The target is a universal stress protein from Halostagnicola sp. A-GB9-2.

Target sequence: MKAVLATDLSAASEATIENETCLECLGRIGVDEMHLVTVIPSNVHAGMPGIDFENRRRKAIANYERVIERAGFDVDVHVVRGTPHRRIRGIAETIGASLTIVGSRGKSPLE

Starting binder sequence: MLEIYFKKDDAEIAKKILEKLKGPYAVFIDGKLFLVRKENGELEVSRLENGKEEDPTKEEVAKVLRALLDKIEDN

Backbone model:
């Protein structure tokens, strides 16, 4: 089963990717191919700290890829620009993904 | 079938998700993994534990649906 794992490279996304119990559960429900998707929102950054931001992004992606591979999944990485939900949905349709995985910070009931 | 299991605000969130949901989603929140899918025109939410679906609490369902709506709707 193919899955899209959507990440904005935040702490909430790290908790998903590095959570051994959650990766095991995904494997047990039949996920074997993971598509790590990160979307760079067009309206978030005006290109101010390009080199340092890009280096941190590359390192985070490489780490996530290694963690997912060690958990026993085939992994492919997609770095795209645009509207997150539209790009995530478009990639899921293109690859024929059966599941889309998203993370949240688990904020209190204030929201 | 029970039609009154949600508060009014939660029912509106569920309705919006039903209109946009194209396939099953997994939501990772509070260190737990939840599966959300469309079954017989209704949303089903389960907590995944050891690869098995367990019944979530009403509070967990509300959190999961709000988090999912944020991810599938562009505000």
């Amino acid at each position: 089963m193919k899955a899209v794992l959507a990440t904005d490279l935040s702490a909430a996304s790290e908790a998903t990717i590095e959570n051994e119990t959650c990766l095991e559960c995904l494997g047990r429900i039949g996920v074997d191919e993971m598509h790590l998707v990160t979307v760079i929102p067009s309206n978030v950054h005006a290109g101010m700290p390009g080199i340092d931001f890009e280096n941190r992004r590359r390192k985070a992606i490489a780490n996530y890829e290694r963690v997912i591979e060690r958990a026993g999944f085939d992994v492919d990485v997609h770095v795209v620009r645009g509207t997150p939900h539209r790009r995530i949905r478009g990639i899921a349709e293109t690859i024929g993904a059966s599941l889309t995985i998203v993370g949240s910070r688990g904020k209190s009931p204030l929201e | 079938m029970l039609e009154i299991y949600f508060k009014k605000d939660d029912a509106e969130i569920a309705k919006k998700i039903l209109e946009k949901l194209k396939g099953p989603y997994a939501v990772f929140i509070d260190g737990k993994l939840f599966l959300v899918r469309k079954e017989n025109g209704e949303l089903e939410v389960s907590r995944l534990e050891n690869g098995k679906e367990e019944d979530p609490t009403k509070e967990e369902v509300a959190k999961v649906l709000r988090a999912l709506l944020d991810k599938i709707e562009d505000n």

All structures and binding outcomes described here are computer predictions, not measurements.

## Mutant 1: positions 16 and 23

When you put Lys16Glu+Gly23His into the binder, predicted affinity for the target rises. Position 16, in the binder's first helix, makes no lasting contact as either lysine or glutamate. At loop position 23, glycine offers the target nothing, whereas histidine rests against the target's Leu99 and hydrogen-bonds to its Thr100. An imidazole ring supplies both a flat surface and polar nitrogens, which suits these neighboring nonpolar and hydroxyl-bearing residues. His23 is thus the likelier source of the gain, although the substitutions are not tested separately. Both enter the current lead.

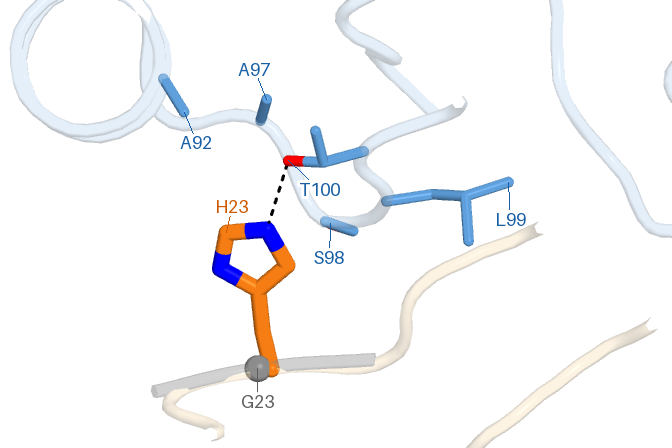
Gly23His beside the target's Ser98, Leu99 and Thr100, with the old residue in gray, the new side chain in orange and target residues in blue. The close-ups each come from a single predicted structure, whose polar contacts are dashed; the description keeps to bonds found in a majority of the models.

## Mutant 2: position 59

For Glu59Asp, the predicted outcome is essentially no change in affinity. The substitution shortens an acidic side chain in the binder's second helix, and neither version engages the target. Elsewhere, the binder's Asn75 gains contact and a hydrogen bond with the target's His85, to no evident benefit. The current lead keeps Glu59.

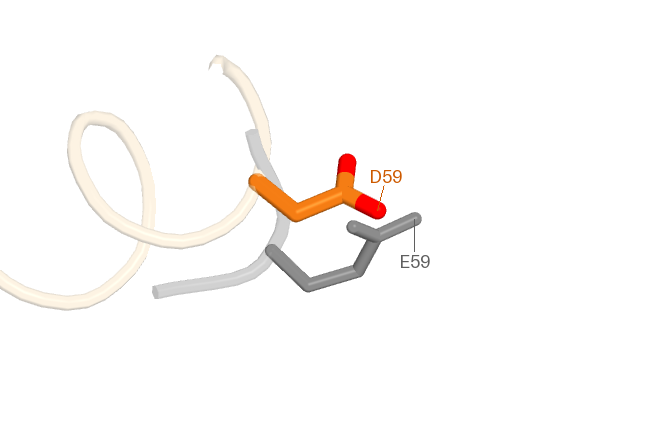
Glu59Asp, with no target residue near enough to be shown.

## Mutant 3: position 21

The Leu21Ile variant shows better predicted binding. Neither isomer at this loop position has a steady contact with the target. The binder's Tyr25 even loses touch with the target's Val102, and its Ile72 loses a backbone hydrogen bond to His85, so the contacts do not explain the gain. An effect on the loop's shape is one possibility. Ile21 is carried forward.

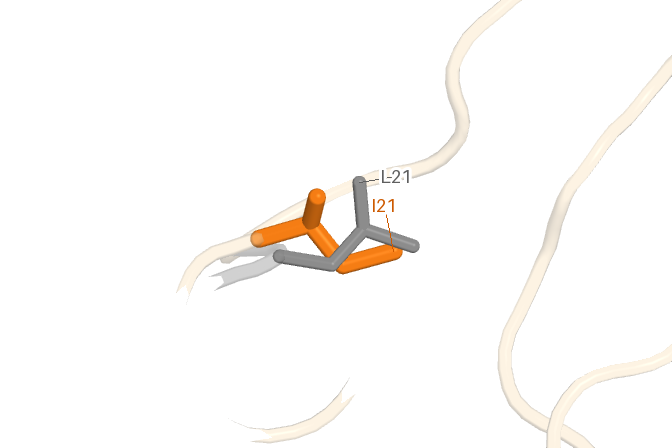
Leu21Ile, with no target residue within drawing range.

## Mutant 4: position 71

With Lys71Val in the binder, predicted affinity rises. Lysine, in the second helix, lies against the target's Val102 and hydrogen-bonds to the backbone of Gly103. Valine gives up that bond but keeps the nonpolar contact. Around it, the binder's Tyr25 returns to Val102, and Ile72 settles against the target's His85 and recovers its backbone hydrogen bond, while Ile29 loses contact with the target's Gly106. A compact hydrophobic side chain plausibly lets the helix sit more snugly than a long, charged one does. Val71 joins the current lead.

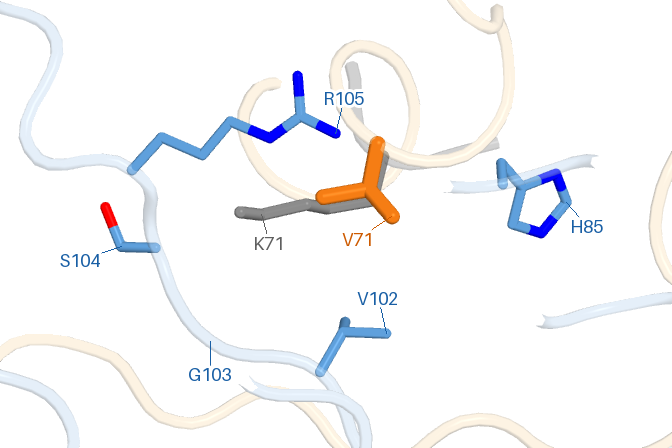
Lys71Val near the target's His85, Val102 and Gly103.

## Mutant 5: positions 23 and 51

For His23Lys+Gly51Val, the prediction is a large loss of affinity. In the current lead, His23 touches the target's Ser98 and Leu99 and hydrogen-bonds to Thr100. Lysine exchanges all of this for a hydrogen bond to the backbone of the target's Ala97. The binder's Gly51, in a loop, only grazes the target's Cys25, Arg28 and Ile29, whereas valine presses against Arg28. Losing the ring may be costly, and so may placing a branched residue in a loop that could need glycine's flexibility. The two effects cannot be separated, and neither substitution is kept.

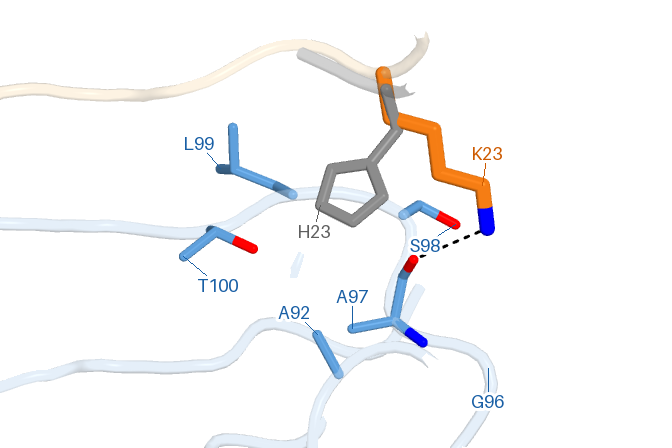
His23Lys beside the target's Ala97, Ser98, Leu99 and Thr100.

## Mutant 6: position 48

The Leu48Ile variant shows poorer predicted binding. From the binder's third strand, leucine reaches both Cys25 and Ile29 on a target helix. Isoleucine retains Cys25 but loses Ile29. The isomers are about equally hydrophobic, so shape is the likely difference: branching nearer the backbone seems to leave part of this nonpolar patch uncovered. Leu48 stays.

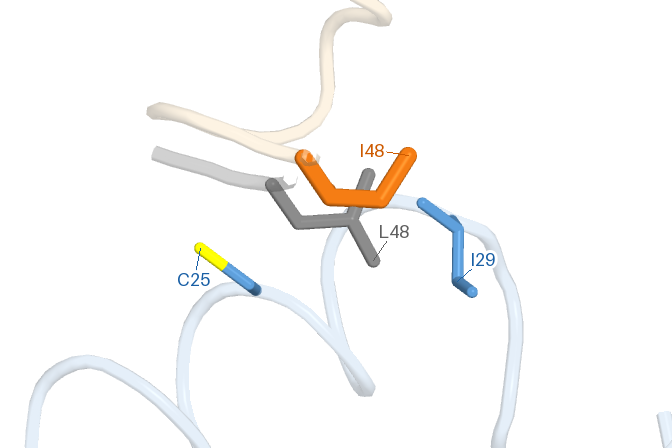
Leu48Ile opposite the target's Cys25 and Ile29.

## Mutant 7: positions 25 and 33

When you put Tyr25Phe+Leu33Phe into the binder, predicted affinity falls sharply. In the current lead, Tyr25 on the first strand covers the target's Thr100 and Val102, and Leu33 on the second meets the target's Leu26. The mutant yields no reliable binding arrangement, so its contacts cannot be read. Removing the tyrosine hydroxyl could matter, as could forcing an aromatic ring into a space that fits leucine. The current lead is unchanged.

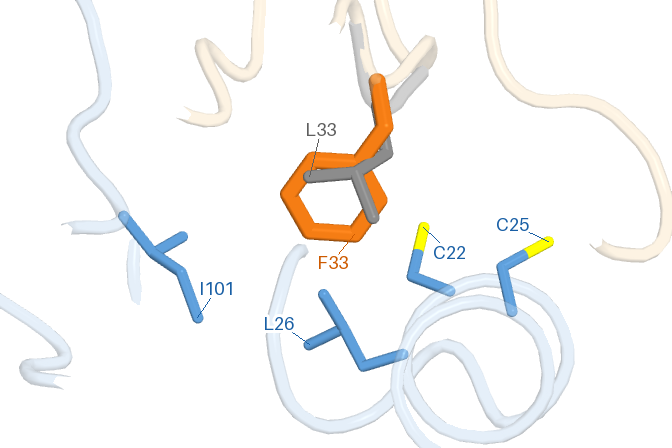
Leu33Phe with the target's Cys22, Cys25, Leu26 and Ile101.

## Mutant 8: position 24

For Pro24Ala, the predicted outcome is a loss of affinity. Proline, just before the binder's first strand, makes a backbone hydrogen bond with the backbone of the target's Thr100. Alanine preserves it and adds one to Ser98, and the binder's Lys22 gains a salt bridge with the target's Glu93. However, Tyr25 slips away from the target's Val102. Proline's rigid ring may hold the start of the strand in position, a benefit that the added polar contacts apparently do not replace. Pro24 is retained.

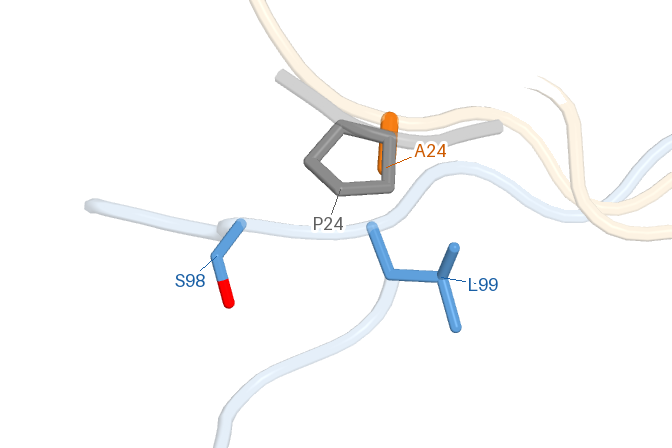
Pro24Ala next to the target's Ser98 and Leu99.

## Mutant 9: positions 50 and 75

The Asn50Arg+Asn75Ala variant shows roughly unchanged predicted binding. The binder's loop residue Asn50 has a backbone hydrogen bond to the target's Arg28, whereas arginine merely brushes Cys25 and Arg28. At the binder's C-terminus, a glancing contact with the target's Thr83 gives way to alanine resting on His85. A small loss and a small gain may cancel, or both positions may matter little. Neither substitution is adopted.

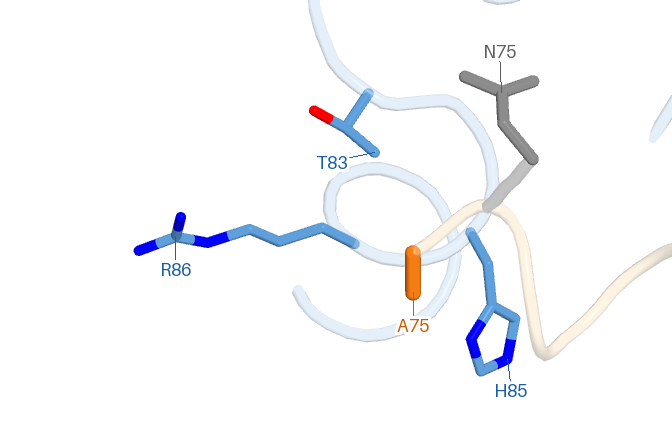
Asn75Ala near the target's Thr83, His85 and Arg86, with the old binder superimposed on the new pose.

## Mutant 10: positions 23 and 71

With His23Leu+Val71Leu in the binder, predicted affinity falls. Leu23 cannot hydrogen-bond through its side chain and keeps none of histidine's contacts. Leu71 lies against the target's His85 instead of Val102, and the binder's Ile72 no longer nestles against His85. The binder's Ile29 also leaves the target's Ser104.

New contacts do form, from the binder's Pro24 to Leu99 and Val27 to Val102, along with a salt bridge from Asp74 to the target's Arg105. The pattern suggests a shifted, less favorable fit, for which either substitution could be responsible. His23 and Val71 remain.

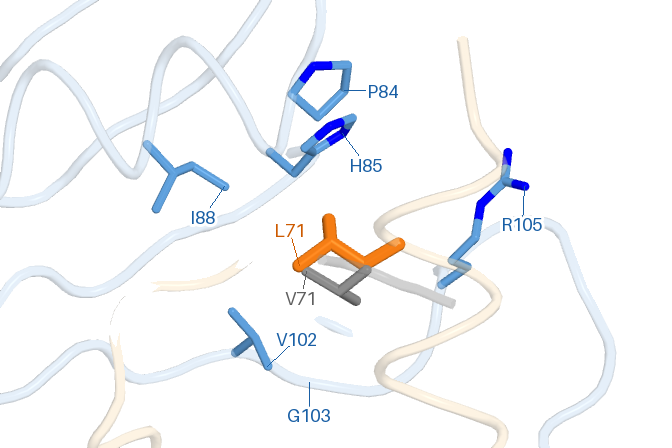
Val71Leu among the target's His85, Ile88, Val102 and Arg105.

## Mutant 11: position 70

For Asp70Glu, the prediction is little or no change in affinity. Aspartate, in the binder's second helix, only skims the target's Arg105. The longer glutamate reaches the target's Lys107 and forms a salt bridge, while the binder's Ile72 loses its backbone hydrogen bond to His85. These changes may offset each other, and ion pairs exposed to water often contribute little in any case. The current lead keeps Asp70.

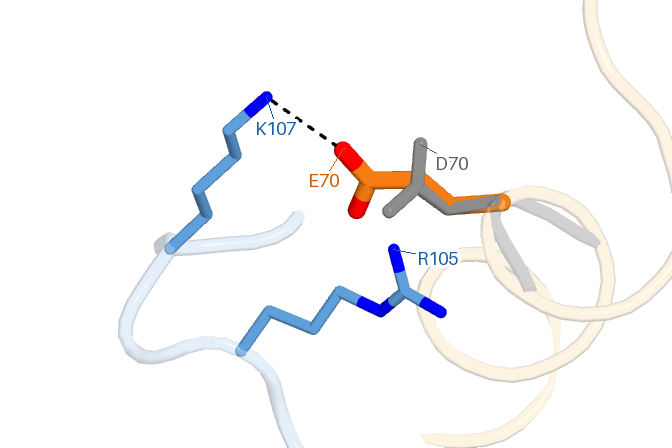
Asp70Glu facing the target's Arg105 and Lys107.

## Mutant 12: positions 25 and 48

The Tyr25Trp+Leu48Tyr variant shows much poorer predicted binding. Both larger residues keep their predecessors' partners on the target: Thr100 and Val102 for Trp25, and Cys25 and Ile29 for Tyr48. The only contact lost is between the binder's Ile72 and the target's His85, which hardly explains so large a drop. Extra bulk at either position may strain the fit without reaching any new partner. Both substitutions are set aside.

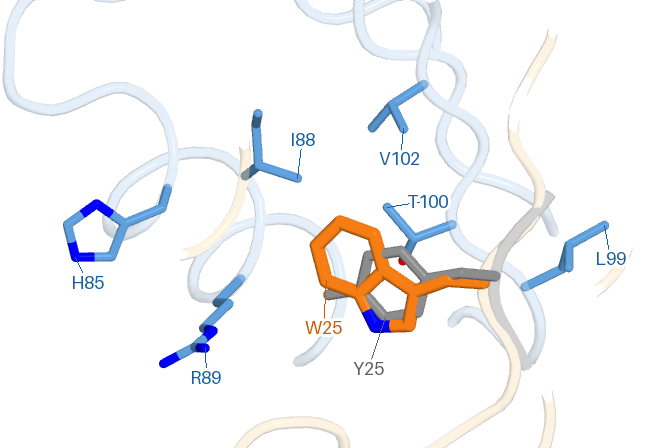
Tyr25Trp with the target's His85, Arg89, Thr100 and Val102.

## Mutant 13: positions 23 and 24

When you put His23Gln+Pro24Arg into the binder, predicted affinity drops steeply. Glutamine reproduces histidine's hydrogen bond to the target's Thr100 but not its snug contact with Ser98 and Leu99. Arg24 keeps the backbone bond to Thr100 but lacks proline's rigidity. Preserving these hydrogen bonds is evidently not enough. The result agrees with the earlier mutants at both positions, though it cannot apportion the loss between them. The current lead stands.

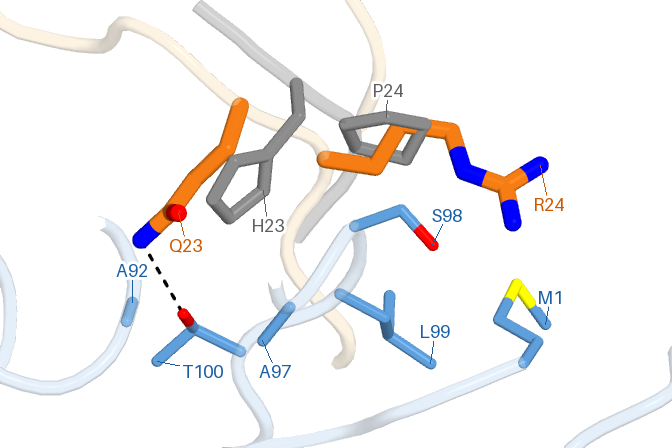
His23Gln+Pro24Arg alongside the target's Ala97, Ser98, Leu99 and Thr100.

## Mutant 14: position 31

For Gly31Val, the predicted outcome is a large loss of affinity. Glycine, in the loop between the binder's first and second strands, makes only faint contact with the target's Asn19 and Cys22. With valine, no dependable model of the complex emerges. There may be no room for a side chain so near the target, or the turn may need backbone angles that valine adopts poorly. Gly31 is kept.

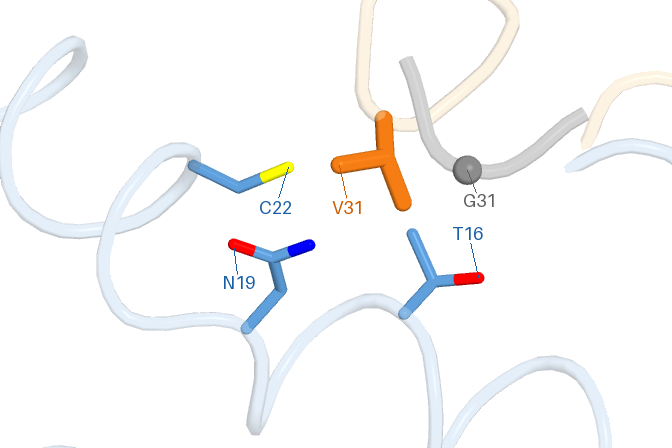
Gly31Val near the target's Thr16, Asn19 and Cys22, with the variant superimposed on the earlier design's pose.

## Mutant 15: positions 22 and 29

The Lys22Asn+Ile29Asp variant shows better predicted binding. The binder's loop residue Lys22 scarcely reaches the target's Glu93, whereas asparagine hydrogen-bonds to it and lies against Arg89. A short, neutral amide may sit more comfortably than lysine between these opposite charges. On the first strand, Asp29 keeps isoleucine's contact with the target's Ser104 and adds a hydrogen bond, giving that polar residue a polar partner. Either substitution or both could account for the gain, and both enter the current lead.

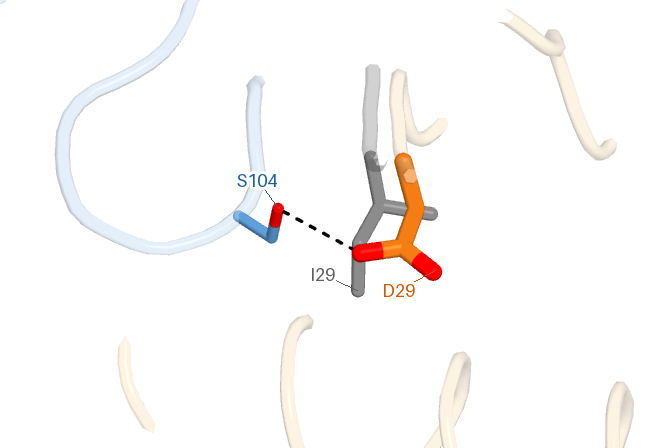
Ile29Asp beside the target's Ser104.

## Mutant 16: position 71

With Val71Glu in the binder, predicted affinity falls. Glutamate still touches the target's Val102 and adds a salt bridge with Arg105. Lysine here also offered an extra polar bond and was predicted to be inferior to valine. The likely lesson is that holding a charged side chain of either sign against nonpolar Val102 costs more than its bond returns. Val71 stays.

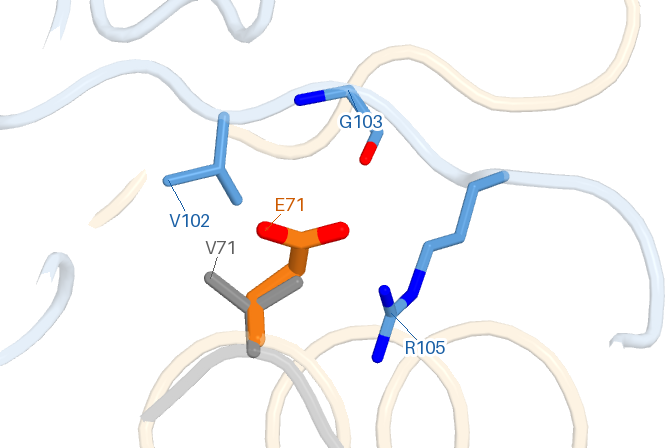
Val71Glu near the target's Val102, Gly103 and Arg105.

## What the target wants

The best design is mutant 15, which carries Lys16Glu+Leu21Ile+Lys22Asn+Gly23His+Ile29Asp+Lys71Val relative to the start. It is predicted to bind far better than the starting binder, and its interface is modelled with confidence.

Final binder sequence: MLEIYFKKDDAEIAKEILEKINHPYAVFDDGKLFLVRKENGELEVSRLENGKEEDPTKEEVAKVLRALLDVIEDN

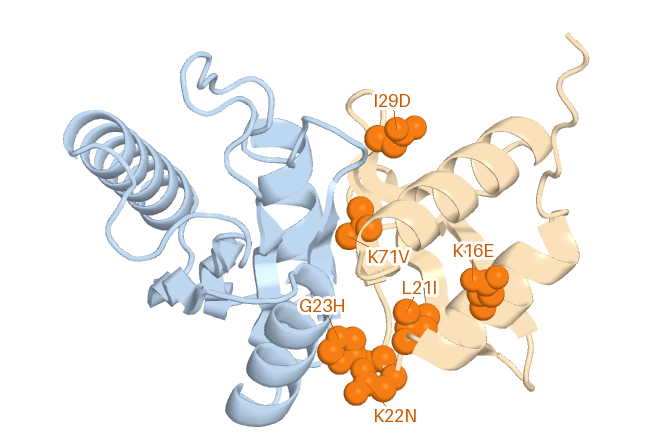
The whole final complex, with the target in pale blue, the binder in pale orange and side chains that differ from the start as orange spheres.

The predictions favor an interface built on strand pairing, in which the backbones of the binder's Pro24, Ala26 and Phe28 hydrogen-bond to those of the target's Thr100, Val102 and Ser104. Leading into this strand, they favor rigid Pro24 and a histidine at 23 that both covers Leu99 and bonds to Thr100, although position 23 is only ever varied alongside another. Short polar residues appear to suit the flanks, with Asn22 facing the target's Arg89 and Glu93 and Asp29 facing Ser104. Ile21 is preferred for reasons the contacts do not reveal.

Close-fitting, largely nonpolar side chains complete the modelled interface. The binder's Tyr25 and compact Val71 cover the target's Val102, and Tyr25 also hydrogen-bonds to His85, which the binder's Ile72 and Asp74 engage as well. Phe28, Leu33 and Leu48 meet the target's helical residues Cys22, Leu26 and Ile29.

The predictions disfavor valine in place of Gly31, alanine in place of Pro24, isoleucine at 48 and a charge at 71. They also disfavor the paired aromatic substitutions at 25 and 33 or at 25 and 48. Added salt bridges bring no net predicted gain in these mutants, so fit around the paired strands appears to matter more than extra charge pairs.